The site on this target, a Ubiquitin 3 binding protein But2 C-terminal domain-containing protein from Sordariomycetes, mixes aromatic and aliphatic side chains with charged ones across strands, loops and a short helical stretch. A binder has to cover the greasy parts without stripping water from charges that it leaves unpaired. The design here is a 92-residue helical minibinder. All structures and effects below come from a computed model, so they are plausible but have not been checked by experiment.

Target sequence: MAEPVKVPGHNNATYGPVPKKDQLLHVEFVEMAPSPVPVDQIFFLYLRGVMPPSDKDLGTAKLSITLSVVLPDGQHEDPKTYTVPLCTTAFGDAAHLSIRNATGAYVDHLGGGTNDILVDCAIPSVFLQTGTWTFETVASLDDGTCLFAMSLTQWLEGRLNH

Starting binder: SALEFIKLLVEAVAEGLTEKEVVKKLLELLAEEGGDVSLDMDEDEMLEIAKEYAPEDFDEEKFRSFFRLLEEVLKNASNFKDLPFFFILLDQ

Predicted structure:
């Protein structure tokens, strides 16, 4: 198995599970503030990616987040996946995703050239068991094209420890 | 309603549910209530009402612990759109 490739920028993420060479969006950096991400506090993710010339329908883009945890005793459960459209939106009051083009204008979906994706959210510890959590994030189109994929693994301390 | 939450917590204490089980049941009840619930009673007030439904050997300290879970759930479940994400976290 090849060594994981670090995503550029201030973060603890690595490319995958889709190989970097098979990802259509060229990620320039991901900035996480803070890194590692905390529980019960807002944190920010800022991804800048360059979309090469393409005739693909970027309006079909979706974001899939697959969560898994390894508990302190070594147990783990089946991963669960949460999928949303990859567009400028709010998820209630708790989380926001914004897409901006090279001119700084809000756009609904990814476009050609430079895209800035900004996410702010918080992870409530009351819904977590303590353990080593893995967040696999895959952005893709309806035709199966991978835009970007990366994985973040870190210890999180939750409230649900029994 | 606040009473439904009190009854849920009393039953959870009596059945010896885990914190994960309690939080899951709290989210289920919150989803039934439309996701927008405020409690206007503190821990002591909730316990006084709970005693009317509880058996004589009721573990009051466990009730207080579960009530603090309820407070945290309500604090974080600000609207209905966020609830599916929280259920996904719990299912891990």
């Amino acid at each position: 198995m090849a060594e994981p490739v670090k995503v550029p920028g201030h973060n603890n993420a690595t490319y995958g599970p889709v190989p970097k060479k098979d990802q259509l969006l060229h990620v320039e950096f991901v900035e996480m503030a803070p890194s590692p991400v905390p529980v019960d506090q807002i944190f920010f993710l800022y991804l800048r990616g360059v979309m090469p010339p393409s005739d693909k329908d970027l309006g079909t883009a979706k974001l899939s987040i697959t969560l898994s945890v390894v508990l302190p005793d070594g147990q783990h459960e089946d991963p669960k996946t949460y999928t949303v459209p990859l567009c400028t939106t709010a998820f209630g009051d708790a989380a926001h995703l914004s897409i901006r083009n090279a001119t700084g204008a809000y756009v609904d979906h990814l476009g050609g050239g430079t895209n800035d994706i900004l996410v702010d959210c918080a992870i409530p510890s009351v819904f977590l068991q303590t353990g080593t959590w893995t967040f696999e994030t895959v952005a893709s189109l309806d035709d199966g094209t991978c835009l970007f994929a990366m994985s973040l693994t870190q210890w999180l301390e939750g409230r649900l420890n029994h | 309603s606040a009473l439904e939450f009190i009854k849920l917590l009393v039953e959870a204490v009596a059945e010896g549910l885990t914190e994960k089980e309690v939080v899951k049941k709290l989210l289920e009840l919150l989803a039934e209530e439309g996701g927008d619930v405020s409690l206007d009673m503190d821990e002591d007030e909730m316990l006084e009402i709970a005693k009317e439904y509880a058996p004589e050997d009721f573990d009051e300290e466990k009730f207080r612990s579960f009530f603090r879970l309820l407070e945290e759930v309500l604090k974080n479940a600000s609207n209905f759109k966020d609830l599916p994400f929280f259920f996904i976290l719990l299912d891990q």

Each variant is built on the running best and compared with it, beginning with this starting binder. Substitutions are always in the binder.

## Variant 1: Asn76 to Phe, Asp91 to Ala

Changing Asn76 to Phe and Asp91 to Ala is predicted to be deleterious. In the starting design, Asn76 on helix 4 rests against target Pro124 and Phe127, and Asp91 on helix 5 meets target Lys80. The model cannot place the variant reliably, so there are no new contacts to show which substitution is responsible.

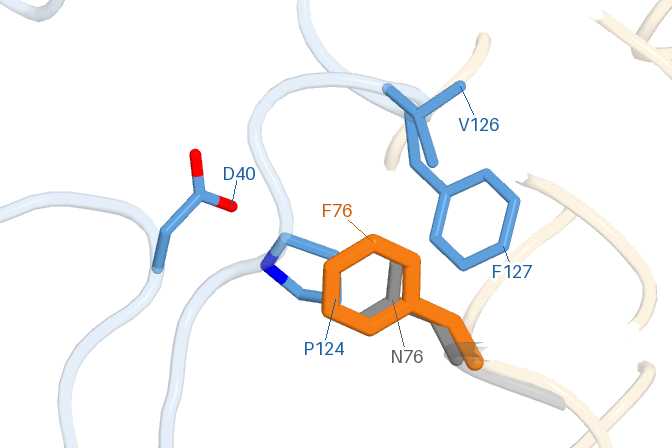
Asn76 to Phe near target Asp40, Pro124, Val126 and Phe127, with the old side chain gray, the new one orange and target residues blue. Dashes in these pictures mark polar contacts in a single prediction; the description keeps to bonds found in a majority of the models.

## Variant 2: Asn76 to Trp

With Asn76 to Trp alone, the modelled interface improves. The indole keeps the contact with target Pro124 and trades Phe127 for Asp40 and Ala122. A broad ring with a polar NH plausibly suits this partly polar border of the hydrophobic patch. Elsewhere, binder Lys20 and Phe80 reach target Leu160 and Phe91 respectively, while Asp91 largely lets go of target Lys80. Trp76 is carried forward.

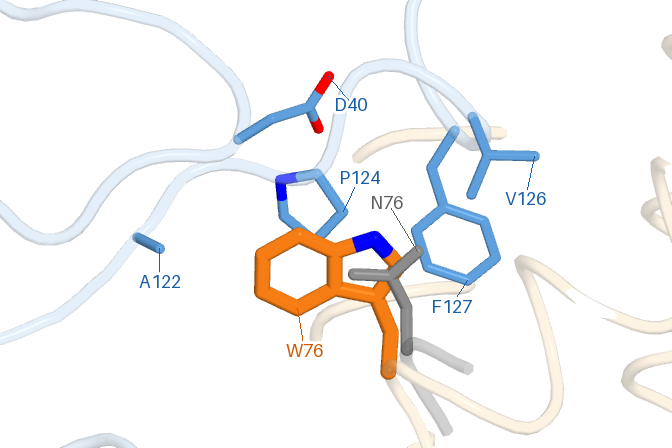
Asn76 to Trp beside target Asp40, Ala122, Pro124, Val126 and Phe127.

## Variant 3: Leu27 to Asp, Asn79 to Gln, Asp82 to Asn

The predicted effect of combining Leu27 to Asp, Asn79 to Gln and Asp82 to Asn is negative. Position 27, on helix 2, loses its hydrophobic contact with target Phe127. Binder loop residue 82 gives up its hydrogen bond and packing with target Tyr82 and only grazes Phe91. Gln79 preserves the backbone hydrogen bonds to target Asp93 and Ala94, so the other two substitutions are likelier causes, though neither is isolated.

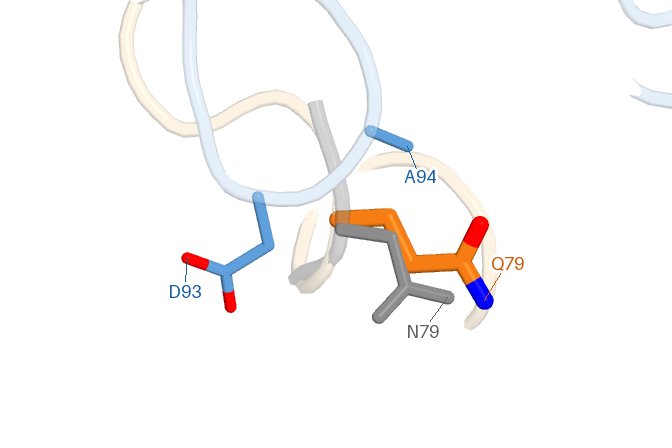
Asn79 to Gln with target Asp93 and Ala94.

## Variant 4: Leu27 to Val, Glu72 to Asp, Ile88 to Val

Shortening three side chains, Leu27 to Val, Glu72 to Asp and Ile88 to Val, is predicted to be neutral. Each keeps its target partners: Phe127 for Val27, Val126 and an Arg159 salt bridge for Asp72, and Lys80 and Tyr82 for Val88. These positions appear to tolerate losing a carbon when their chemical character is preserved. The running best stays as it is.

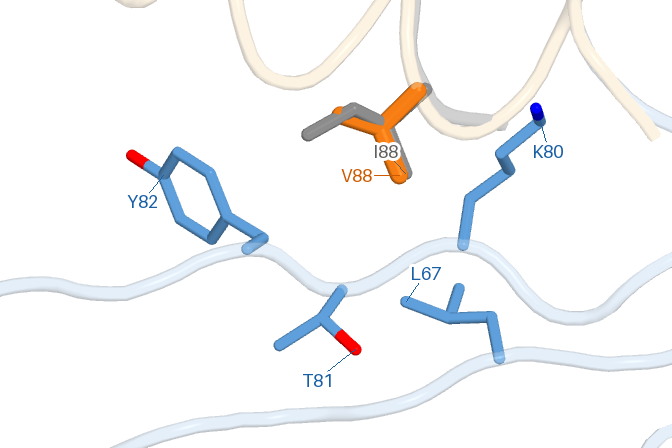
Ile88 to Val near target Leu67, Lys80, Thr81 and Tyr82.

## Variant 5: Asp91 to Thr

The modelled interface deteriorates on changing Asp91 to Thr. Where the aspartate only brushes target Lys80, threonine lies against Phe127 and Leu160. Binder Lys20 gains a salt bridge to target Glu77, but the binder loop at 80 to 82 loses contacts with target Phe91 and Gly92 and its hydrogen bond to Tyr82. Those losses may outweigh the gains.

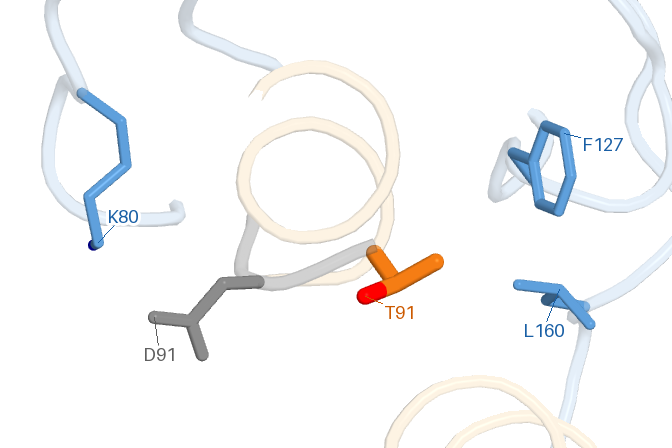
Asp91 to Thr with target Lys80, Phe127 and Leu160.

## Variant 6: Glu72 to Ser, Val73 to Ala

Together, Glu72 to Ser and Val73 to Ala have a negative predicted effect. These helix 4 positions still touch target Val126 and Phe127 respectively, but the salt bridge from position 72 to target Arg159 becomes a hydrogen bond. The cost could come from the missing charge, from alanine's smaller nonpolar surface, or from both.

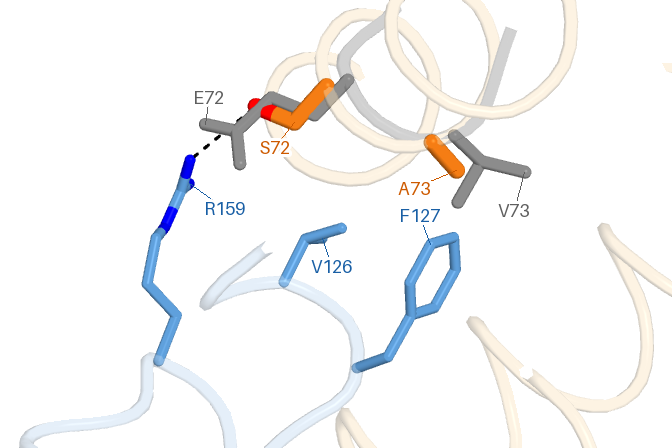
Glu72 to Ser and Val73 to Ala near target Val126, Phe127 and Arg159.

## Variant 7: Val73 to Trp

Val73 to Trp is predicted to be strongly deleterious. Valine sits directly against target Phe127, and with tryptophan the model finds no dependable arrangement of the complex. Crowding is a reasonable guess, since several other binder side chains already surround that ring.

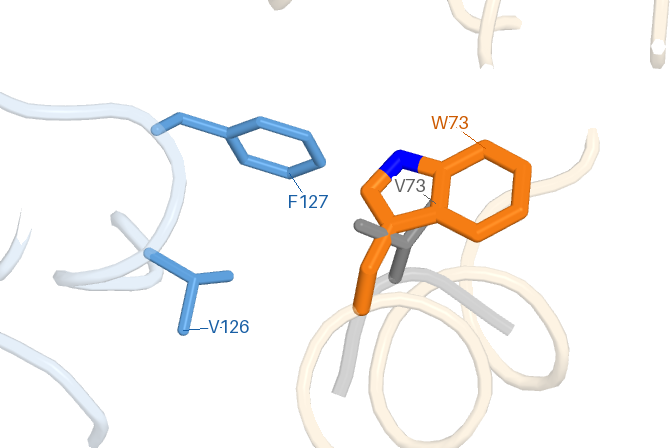
Val73 to Trp beside target Val126 and Phe127.

## Variant 8: Gln92 to Asn

Changing the binder's last residue, Gln92 to Asn, leaves the modelled interface about as good as before. Asparagine retains target Lys80 and Trp133, and adds Leu67 and a backbone hydrogen bond to Gln129. The extra contacts bring no clear benefit, and the substitution is not kept in this round.

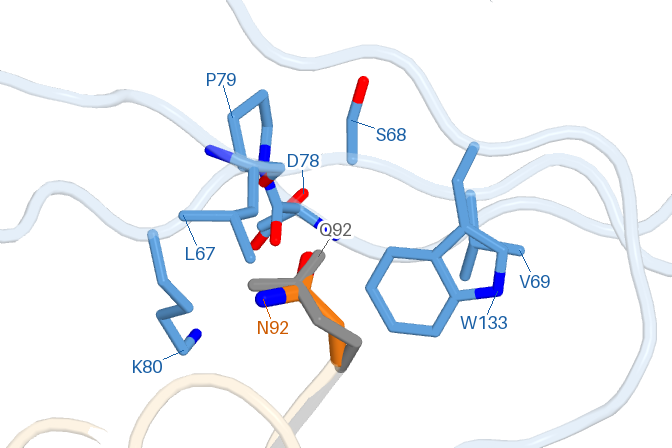
Gln92 to Asn among target residues including Leu67, Lys80 and Trp133.

## Variant 9: Val23 to Leu, Phe85 to Thr

Pairing Val23 to Leu with Phe85 to Thr makes the modelled interface deteriorate sharply. In the running best, Val23 on helix 2 touches target Phe127, and Phe85 on helix 5 lies against target Tyr82. The variant's placement is too uncertain to read. Added bulk at 23 and the loss of a ring at 85 are both possible explanations.

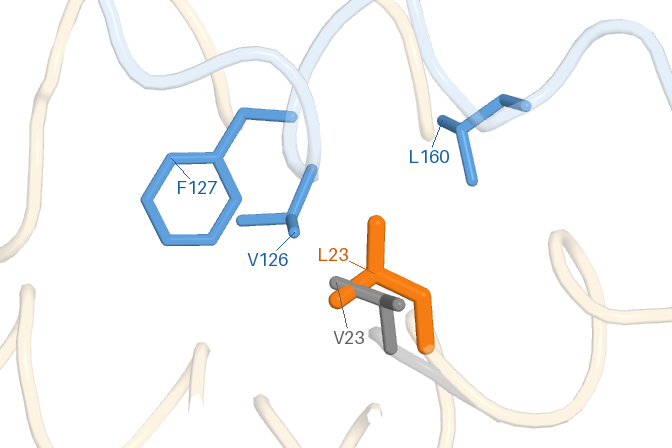
Val23 to Leu near target Val126, Phe127 and Leu160.

## Variant 10: Glu72 to Trp

For Glu72 to Trp, the predicted effect is strongly negative. Glutamate offers its methylenes to target Val126 and its charge to Arg159, whereas the tryptophan variant has no trustworthy docked structure. An indole cannot form that salt bridge and may also be too large for the space.

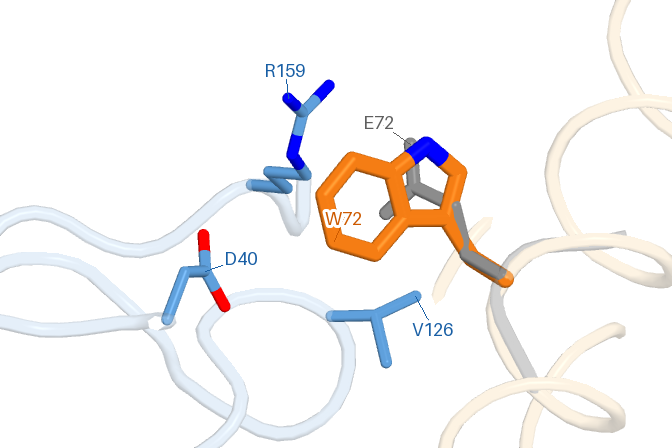
Glu72 to Trp with target Asp40, Val126 and Arg159.

## Variant 11: Trp76 to Val

Trp76 to Val is predicted to be deleterious. Valine contacts target Pro124 and Phe127, as the original asparagine does, and no longer reaches Asp40 or Ala122. New salt bridges from binder Glu19 and Lys20 to target Arg159 and Glu77 do not compensate. This suggests that tryptophan's reach matters more here than hydrophobicity alone.

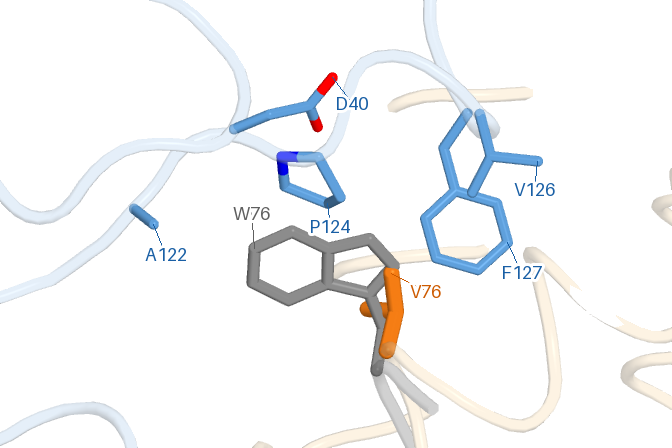
Trp76 to Val beside target Asp40, Ala122, Pro124, Val126 and Phe127.

## Variant 12: Glu72 to Gln, Phe85 to Val

With Glu72 to Gln and Phe85 to Val, the modelled interface deteriorates greatly. The pair removes both the charge facing target Arg159 and the ring against target Tyr82, and no reliable complex emerges. Both variants lacking Phe85 fare very poorly, which hints that the ring matters, but each carries a second substitution.

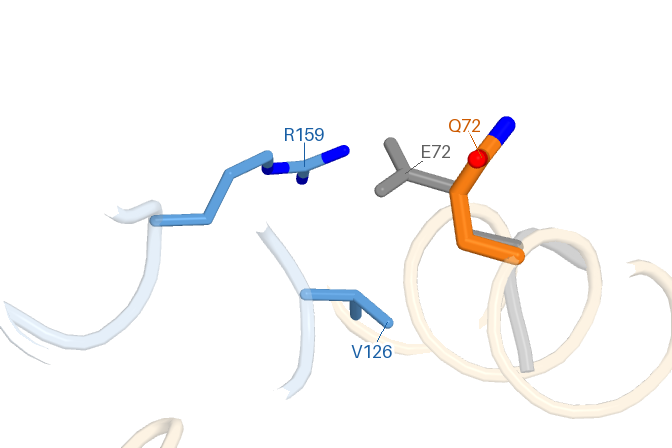
Glu72 to Gln near target Val126 and Arg159.

## Variant 13: Asn79 to Arg

Asn79 to Arg is predicted to be beneficial. This residue at the end of helix 4 already makes backbone hydrogen bonds with target Asp93 and Ala94. Arginine keeps them, adds a salt bridge to Asp93 and lies against Ala94, so the gain probably comes from a long, positive side chain complementing an acidic loop. Binder Val73 also picks up target Val126, while Lys20 leaves target Leu160. Arg79 joins Trp76 in the running best.

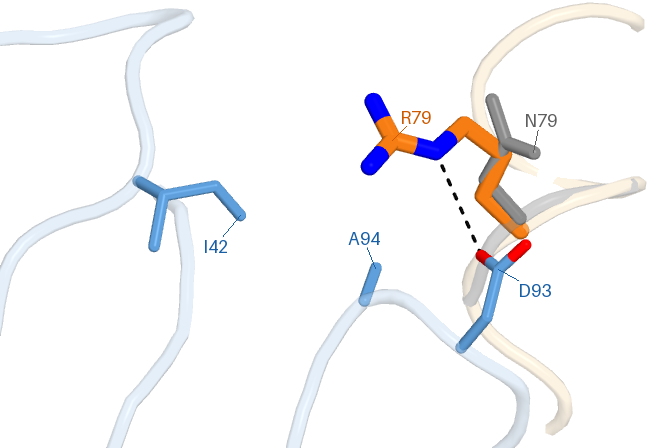
Asn79 to Arg with target Ile42, Asp93 and Ala94.

## Variant 14: Gln92 to Lys

Changing Gln92 to Lys has a negative predicted effect. In the current running best, glutamine nestles among target Leu67, Pro79, Lys80 and Trp133. Lysine leaves them all and makes only a glancing contact with target Glu77. A positive charge is probably ill suited to a largely nonpolar spot with a lysine of its own.

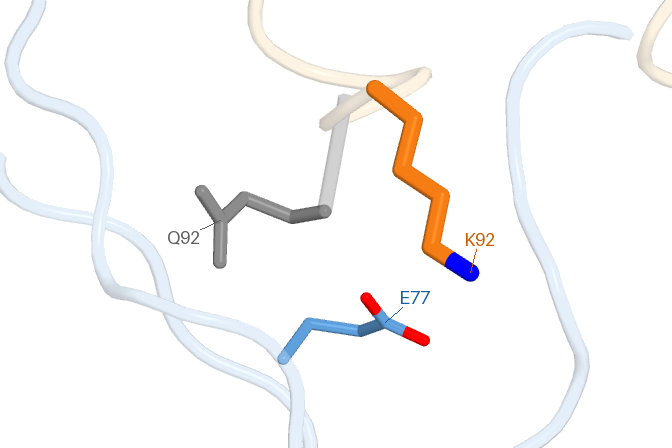
Gln92 to Lys near target Glu77, with the old binder laid onto the new pose.

## Variant 15: Leu69 to Phe

The modelled interface deteriorates with Leu69 to Phe. Leucine, on helix 4, hardly reaches target Val126, while phenylalanine engages Val126, Arg159 and Leu160, and further contacts appear elsewhere. The contacts do not explain this result, a reminder that touching more of the target need not help.

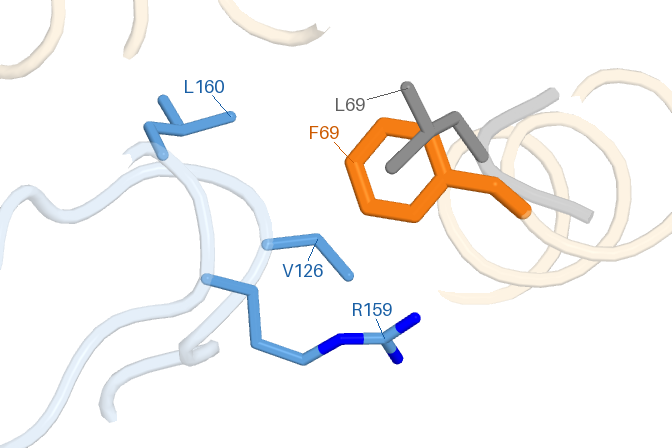
Leu69 to Phe beside target Val126, Arg159 and Leu160.

## Variant 16: Phe86 to Gln

The predicted effect of Phe86 to Gln is large and negative. Glutamine on helix 5 still touches target Phe127, but it puts a polar amide where two aromatic rings met. Contacts shift around it, and binder Val73 loses both target Val126 and Phe127. The likely reading is that Phe86 helps organize the whole hydrophobic cluster.

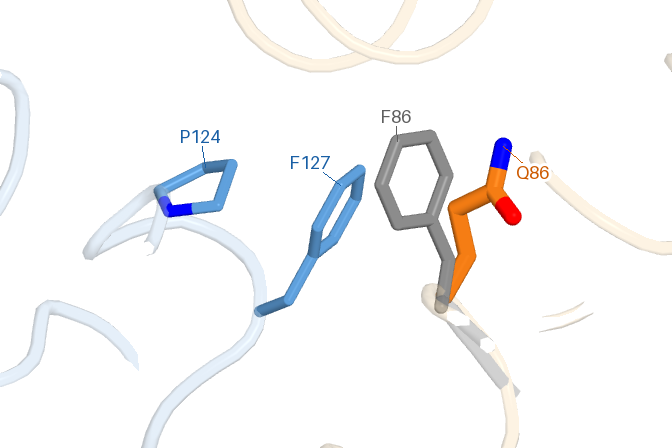
Phe86 to Gln with target Pro124 and Phe127.

## Variant 17: Ile88 to Ala, Gln92 to Asn

Combining Ile88 to Ala with Gln92 to Asn is predicted to be strongly beneficial. Isoleucine leans on target Tyr82, whereas alanine only skims Leu67, Lys80 and Tyr82. Asn92 keeps target Leu67 and Trp133, drops Pro79 and Lys80, and makes a backbone hydrogen bond to Gln129. Binder Pro84 and Phe86 gain target Tyr82 and Pro124 respectively.

A small residue at 88 may let helix 5 settle better, with valine in variant 4 perhaps too modest a trim. However, Ala88 is never tested alone, and the neutral result for Asn92 comes from a design without Arg79, so the credit belongs to the pair. Both are carried forward.

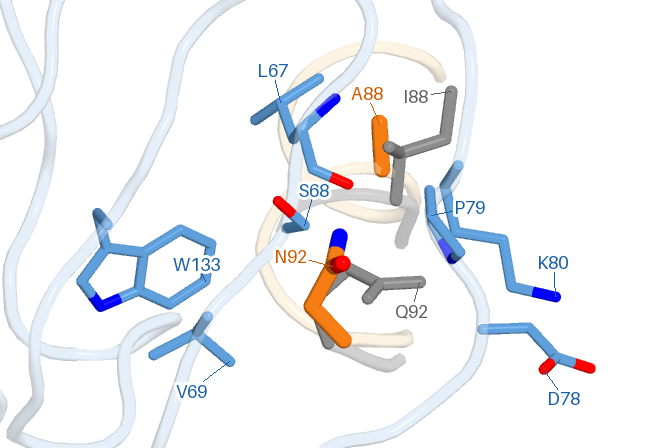
Gln92 to Asn and Ile88 to Ala, with target residues including Leu67, Pro79, Lys80 and Trp133.

## Variant 18: Phe80 to Ile, Pro84 to Arg, Asn92 to Val

With Phe80 to Ile, Pro84 to Arg and Asn92 to Val, the modelled interface improves. In the binder loop, Ile80 keeps target Ala95 and exchanges Phe91 for Ala94. Arg84 on helix 5 stays against target Tyr82 and adds a hydrogen bond to the Thr83 backbone. Val92 gives up the bond to target Gln129 but adds Ser68, Val69 and Lys80 to Leu67 and Trp133, a setting that plausibly suits a compact nonpolar residue. Their separate contributions are unknown, and all three are kept.

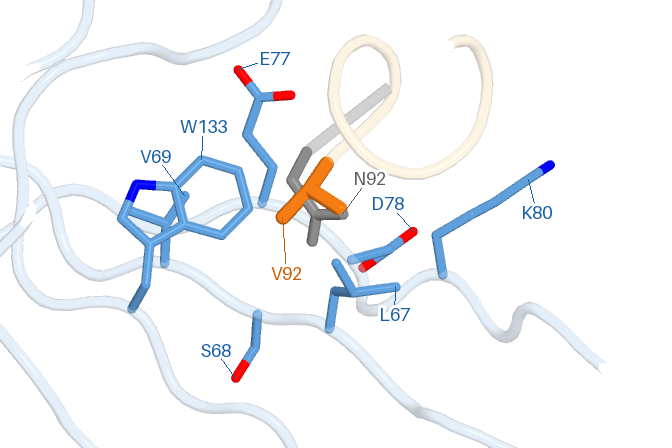
Asn92 to Val among target residues including Leu67, Ser68, Val69, Lys80 and Trp133.

## The overall best design

Variant 18 is the overall best, with a confidently modelled interface that is predicted to be far better than the starting one. It differs from the start by Trp76, Arg79, Ile80, Arg84, Ala88 and Val92.

Final binder: SALEFIKLLVEAVAEGLTEKEVVKKLLELLAEEGGDVSLDMDEDEMLEIAKEYAPEDFDEEKFRSFFRLLEEVLKWASRIKDLRFFFALLDV

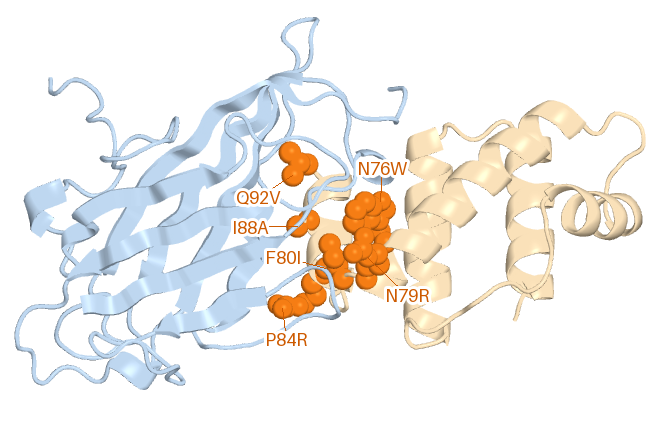
The whole final complex, with the target pale blue, the binder pale orange and side chains that differ from the start as orange spheres.

## What this target wants from a binder

The predictions favor a close-fitting hydrophobic surround for target Phe127, supplied by binder Val23, Leu27, Val73, Phe86 and Leu89. Single substitutions argue most clearly for keeping 73 compact and 86 aromatic, or at least nonpolar. Next to this cluster, they favor tryptophan at 76, spanning target Asp40, Ala122 and Pro124. Target Tyr82 is a second focus, met by binder Asp82, Arg84 and Phe85, although the evidence there comes from combined substitutions.

At the edges, the model prefers arginine at 79 opposite target Asp93, and a small residue at 88 together with a compact, uncharged one at 92. An acidic residue at 72 looks safest, though the final Glu72 touches target Val126 without the earlier Arg159 salt bridge, so that bridge may not be the whole reason.

The predictions discourage bulky rings at binder positions 69, 72 and 73, a polar amide at 86, threonine at 91 and lysine at 92. They also suggest caution with any substitution that gains contacts while loosening the binder loop at 80 to 82 from the target.